Design review of a minibinder against a BON domain protein

The target was a BON domain protein from Stratiformator vulcanicus.

Target sequence: MDGDYLFRKTAWMEMCGMTDTLEPKSLVEDIERHVRLRTGSEIQQLRITVDEERVVLEGCTTTFYNKQLAGHAAHKGLQGRSLANNICVN

Starting binder sequence: SEAFLGIAFPKKYGKLSKKTAKKIAKIVEQILGIYASDWYIWEDEENYTLVIVLDLDKPAPPQ

Co-folded model of the target and the binder:
Amino acid sequence: MDGDYLFRKTAWMEMCGMTDTLEPKSLVEDIERHVRLRTGSEIQQLRITVDEERVVLEGCTTTFYNKQLAGHAAHKGLQGRSLANNICVN
Amino acid sequence: SEAFLGIAFPKKYGKLSKKTAKKIAKIVEQILGIYASDWYIWEDEENYTLVIVLDLDKPAPPQ
């Protein structure tokens, strides 16, 4: 059990990446996390797609409120991209 | 506490500019008497949607 080694390795990786923008895969994970937190995981089949120009949200939920919360959570992480909110409300 | 107001603008009538969206958000704030803490635009297949974030605990500022 070497918690000291793991701590040092973790700190080194954070410093190496601190000057760059987030990679698209990491941005997808970050937006998905915020959306699930804000909506209480109420978006069914949530899918998030990111390219250089936009973020696309897909999925289904039962309330416009959850669609709005998902869009708001994603809005905060766009990093200059546009937002397409294609979440379906049934 | 927050509320969201969404206003849909069909894409077939042209792009919703940020300048126009800001003017609409200010007008909505004045009409409702509620502070609009943020606004932004998202889109779907048919529409641009202006989202206005309202702080229900705070009155609109004076004109």
């Amino acid at each position: 059990m070497d918690g000291d080694y793991l701590f040092r390795k973790t700190a080194w990786m954070e410093m190496c990446g601190m000057t760059d923008t987030l990679e698209p895969k990491s941005l997808v994970e970050d937006i998905e996390r915020h959306v699930r937190l804000r909506t209480g995981s109420e978006i069914q089949q949530l899918r998030i797609t990111v390219d250089e120009e936009r973020v696309v949200l897909e999925g289904c939920t039962t309330t416009f409120y959850n669609k709005q919360l998902a869009g708001h959570a994603a809005h905060k992480g766009l990093q200059g991209r546009s937002l397409a909110n294609n979440i379906c409300v049934n | 506490s927050e509320a969201f107001l969404g206003i849909a603008f069909p894409k077939k009538y042209g792009k919703l500019s940020k300048k126009t969206a800001k003017k609409i958000a200010k007008i909505v704030e004045q009409i409702l008497g509620i502070y609009a803490s943020d606004w932004y635009i998202w889109e779907d297949e048919e529409n641009y949607t202006l989202v206005i974030v309202l702080d229900l605990d705070k009155p609109a500022p004076p004109q």

All structures were computed, and each effect on binding reflects how a prediction rated the interface, with nothing measured.

1. E2W was predicted to be damaging relative to the starting design. Glu2, on the binder's first strand, had formed a salt bridge with the target's Arg38. Tryptophan is bulky and cannot supply that negative charge, which may be why the variant could not be placed on the target with confidence.

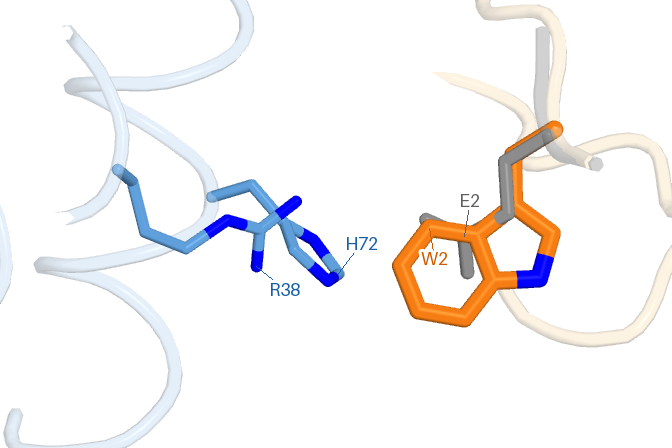
E2W overlaid on the earlier pose near target Arg38 and His72, with the old side chain gray, the new one orange and target residues blue. In every panel, a dashed line is a polar contact in that particular model; only those that persist from model to model count as bonds in the text.

2. F4R also scored below the starting design. Phe4, on the same binder strand, had rested against a helical patch formed by the target's Tyr65, Gln68, Leu69 and His72. No reliable pose emerged with arginine, suggesting that a flexible, charged side chain was a poor substitute for the nonpolar ring.

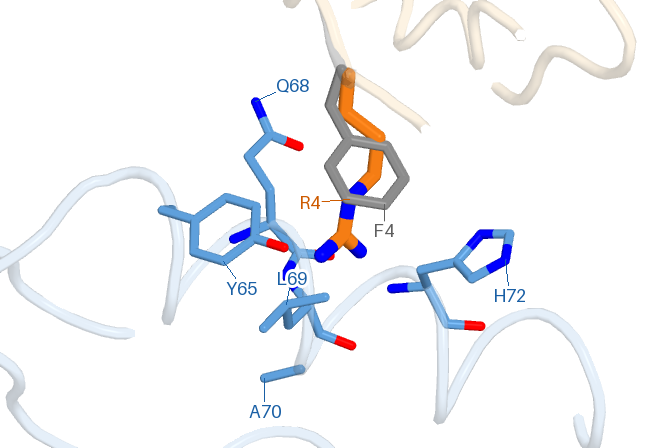
F4R overlaid on the earlier pose, with target Tyr65, Gln68, Leu69 and His72.

3. Y40N was predicted to be damaging. On the binder's second strand, Tyr40 had lain against the target's His72 and His75 and hydrogen-bonded to His72. Asparagine can form hydrogen bonds but lacks the reach and broad face of a ring, a plausible reason why the binder's placement became uncertain.

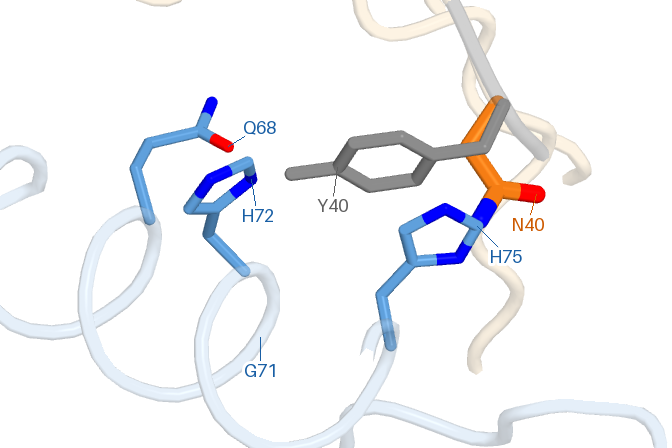
Y40N superimposed on the earlier pose beside target Gln68, Gly71, His72 and His75.

4. Y40S+E43Q scored below the starting design. Serine removed the binder's ring from the two target histidines, while glutamine neutralized binder Glu43, a second-strand residue whose backbone had paired with the target's Leu83 and Asn85. The complex could not be modelled confidently. The lost ring was a likely contributor, given Y40N, but neither mutation was tested alone.

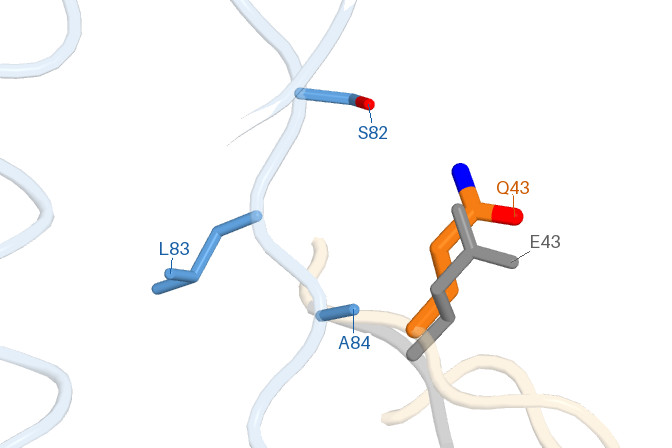
E43Q on the earlier pose, next to target Ser82, Leu83 and Ala84.

5. For E43V, the predicted effect was damaging. Besides its backbone hydrogen bonds, binder Glu43 had touched Ala84 on the target's strand. Valine usually suits strands and retains the same backbone groups, so the earlier contacts did not readily explain why this variant lacked a dependable pose.

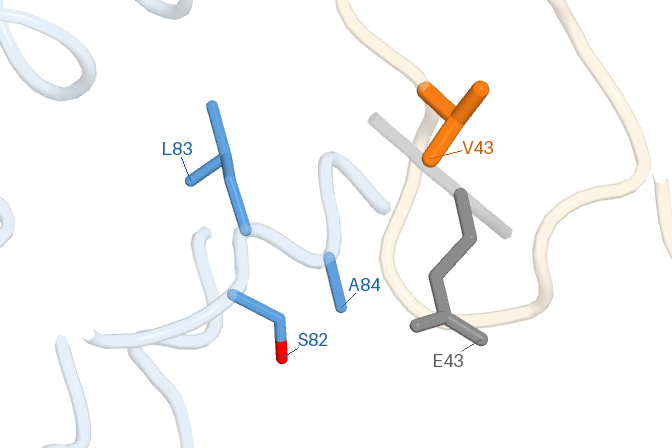
E43V overlaid on the earlier pose along target Ser82, Leu83 and Ala84.

6. F4Y+D44V scored below the starting design, which remained the current lead. One mutation added a hydroxyl to the binder ring facing the target's helix. The other removed a charge at binder Asp44, which had only grazed the target's Lys67, Asn85 and Asn86. With no trustworthy placement and both changes made together, the cause stayed unresolved.

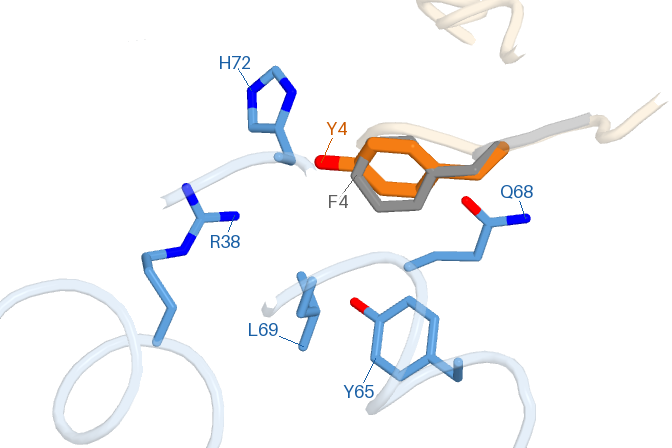
F4Y on the earlier pose among target Arg38, Tyr65, Gln68, Leu69 and His72.

7. W42E scored far above the starting design and became the current lead. On the binder's second strand, Trp42 had contacted the target's Gln68, Gly71, Leu83 and Asn85. Glutamate kept the last two contacts and added a hydrogen bond to Asn85. Binder Tyr40 exchanged a hydrogen bond to target His72 for one to Gln68 and settled against Gly71, while binder Asp38 gained a hydrogen bond to His72. The bulky tryptophan may have been occupying space that Tyr40 could use. These gains apparently outweighed the loss of binder Glu43's contact with target Ala84 and its backbone bond to Asn85.

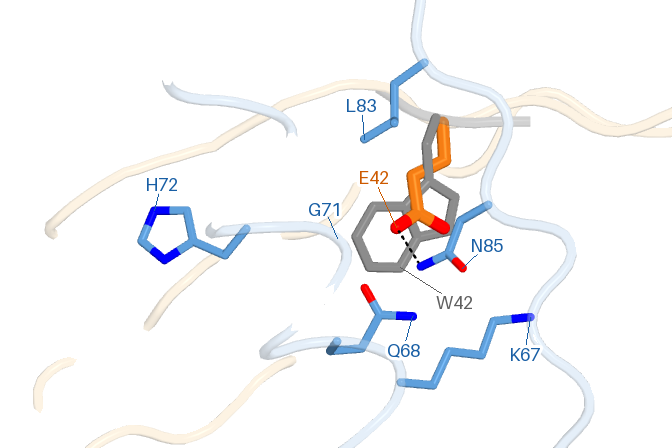
W42E with target Lys67, Gln68, Gly71, His72, Leu83 and Asn85.

8. Y40H was predicted to be severely damaging. In the current lead, binder Tyr40 had hydrogen-bonded to target Gln68 and to the backbone of Gln68 and His72, and had nestled against Gly71, His72, His75 and Leu83. Histidine retained only the packing with His72 and His75. Its smaller, more polar ring probably could not span the surface between the target's helix and strand.

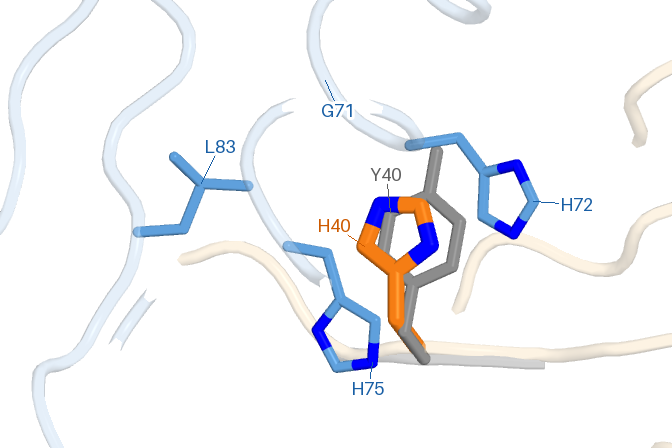
Y40H near target Gly71, His72, His75 and Leu83, with the old binder overlaid on the new pose.

9. Y40F was predicted to be advantageous and was carried forward. Phenylalanine gave up the tyrosine's hydrogen bonds but preserved its packing against target Gly71, His72, His75 and Leu83. Binder Glu43 also recovered its contact with target Ala84 and its backbone bond to Asn85. The ring therefore seemed to be what mattered, and the hydroxyl's bonds may not have repaid the cost of taking it out of water.

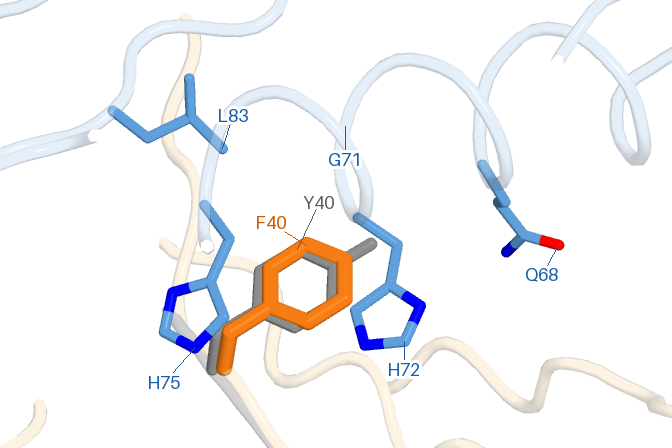
Y40F beside target Gln68, Gly71, His72, His75 and Leu83.

10. K19R+F40Y scored below the current lead. Position 19, in the binder's helix, made no lasting contact with the target as either lysine or arginine. Binder Tyr40 restored the hydrogen bonds to target Gln68 and the nearby backbone, with the same packing partners. Since the previous variant had isolated this exchange, the returning hydroxyl was the likelier cause.

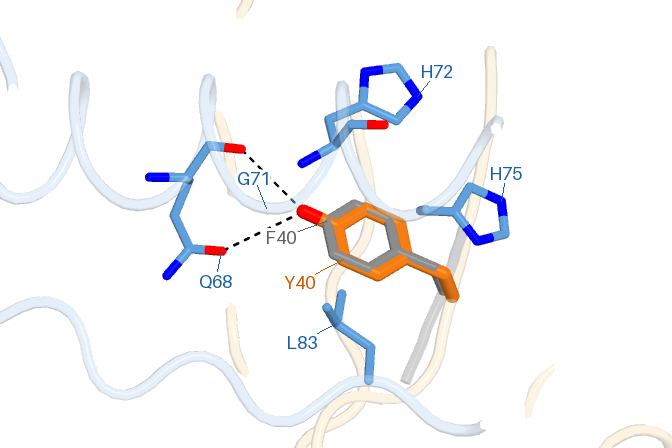
F40Y with target Gln68, Gly71, His72, His75 and Leu83.

11. D38N scored far below the current lead. Asp38, on the binder's second strand, had leaned against target His72 and hydrogen-bonded to it, whereas the asparagine variant had no convincing pose. The two side chains are nearly the same size, which pointed to a need for the carboxylate beside the target's histidines.

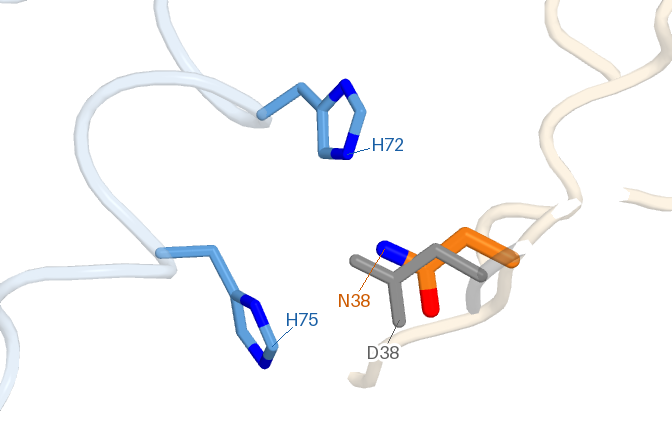
D38N next to target His72 and His75.

12. G6N+K22E+I41W was predicted to be advantageous, and all three mutations entered the current lead. On the binder's first strand, Asn6 formed a hydrogen bond to target Gln68, which glycine had scarcely reached. Binder position 22, in the helix, still had no stable target contact, and position 41 only brushed target Leu83 before and after. Binder Glu2 gained a backbone hydrogen bond to target Tyr65, and binder Asp38 left His72 to bond with His75. The new Asn6 bond offered a plausible explanation, but no variant separated the three changes.

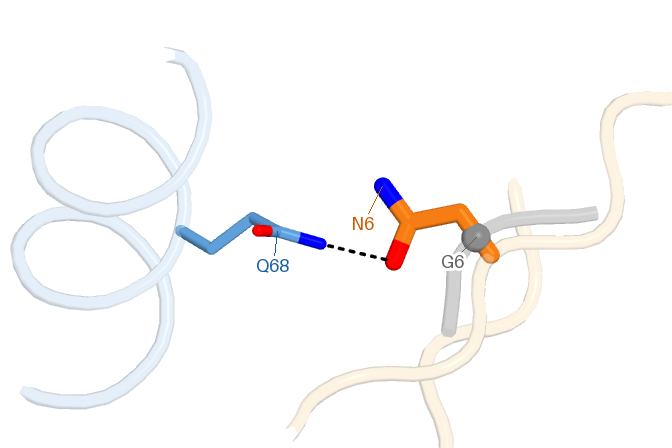
G6N beside target Gln68.

13. D38A was predicted to be highly damaging. Alanine lost the hydrogen bond from binder Asp38 to target His75 and made no consistent contact of its own, and the binder shifted on the target. Together with D38N, this suggested that the acidic group helped hold the binder in position, whichever histidine it engaged.

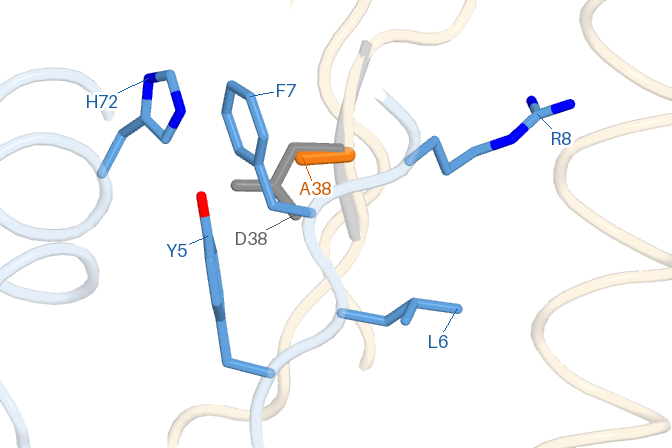
D38A with target Tyr5, Leu6, Phe7, Arg8 and His72, the old binder overlaid on the new pose.

14. A8I+V51L scored above the current lead and replaced it. On the binder's third strand, Leu51 reached target Gln68, where the shorter valine had made no persistent contact. Position 8, on the first strand, stayed out of steady contact. Binder Asp38 returned from target His75 to His72, while binder Glu2 lost its backbone bond to Tyr65 and Glu43 its contact with Ala84. Leucine's extra reach may have helped, although an effect of Ile8 on the binder's own fold could not be excluded.

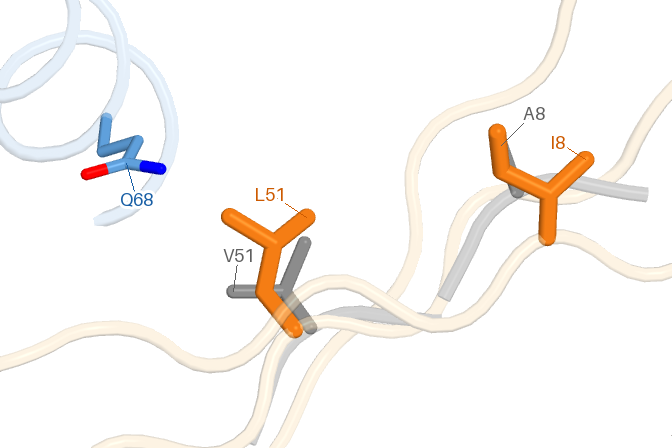
A8I+V51L, shown with target Gln68.

15. F4P+F40Y scored far below the current lead. Proline removed the binder ring that had covered target Tyr65, Gln68, Leu69 and His72, and it tends to disrupt strands because it lacks a backbone amide hydrogen. Tyrosine brought back a hydroxyl already disfavored at binder position 40. No reliable complex was predicted, and both mutations may have contributed.

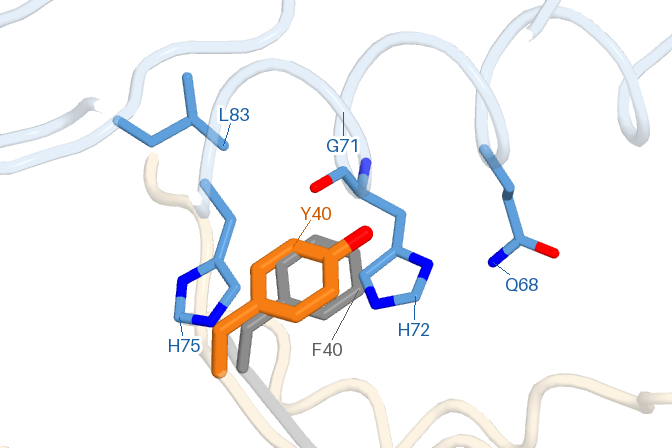
F40Y among target Gln68, Gly71, His72, His75 and Leu83.

16. E42A was predicted to be damaging, so the current lead kept Glu42. Alanine still touched target Leu83 but lost both the packing and the hydrogen bond with Asn85. Binder Glu2 gained a backbone bond to target Tyr65, and binder Glu43 gained one to Asn85 along with contact with Ala84, but these did not compensate. Glutamate thus seemed to offer more than relief from tryptophan's bulk.

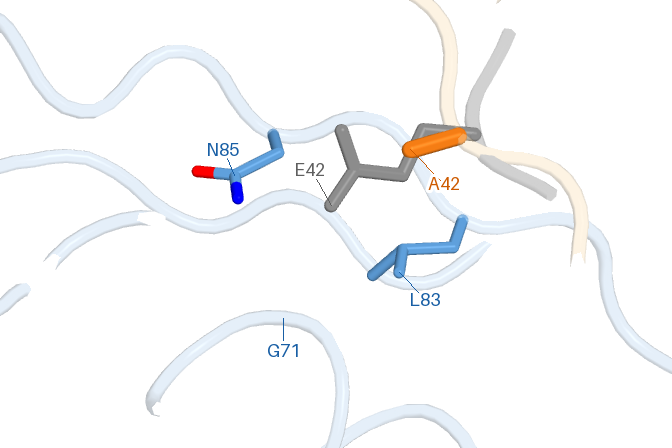
E42A near target Gly71, Leu83 and Asn85.

The best design was variant 14, carrying G6N+A8I+K22E+Y40F+I41W+W42E+V51L. It scored far above the starting design, and its interface was predicted with confidence.

Final binder sequence: SEAFLNIIFPKKYGKLSKKTAEKIAKIVEQILGIYASDWFWEEDEENYTLLIVLDLDKPAPPQ

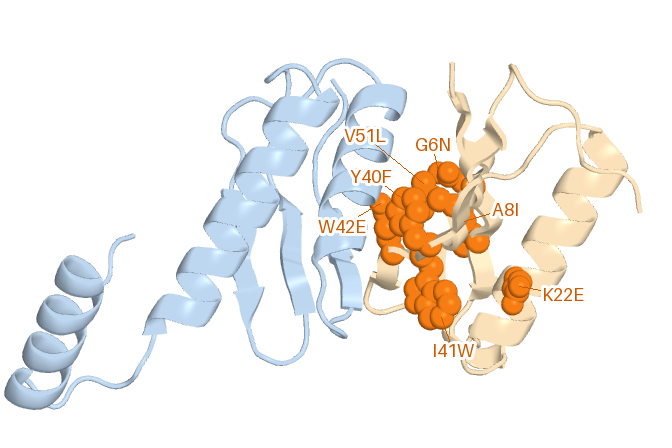
The whole final complex, with the target pale blue, the binder pale orange and side chains that differ from the start as orange spheres.

The predictions favored a binder whose strands presented two phenylalanines to the target's helix: Phe4 against Tyr65, Gln68, Leu69 and His72, and Phe40 against Gly71, His72, His75 and the neighboring strand's Leu83. Around these they favored three acidic binder residues, with Glu2 paired to target Arg38, Asp38 bonded to His72 or His75, and Glu42 reaching Asn85. Binder Glu43 joined the target's strand through backbone hydrogen bonding with Leu83 and was preferred to valine. Binder Asn6 and Leu51 against target Gln68, and binder Val53 against His72, completed the modelled interface, though none was tested alone.

The predictions argued against removing the acids at binder positions 2, 38 and 42, where even asparagine at 38 was costly and neither tryptophan nor alanine matched glutamate at 42. They also disfavored giving up the ring at position 4 and placing smaller or more polar residues at position 40. Extra hydrogen bonds were not always beneficial, since at position 40 a plain phenyl ring scored above a tyrosine that made several.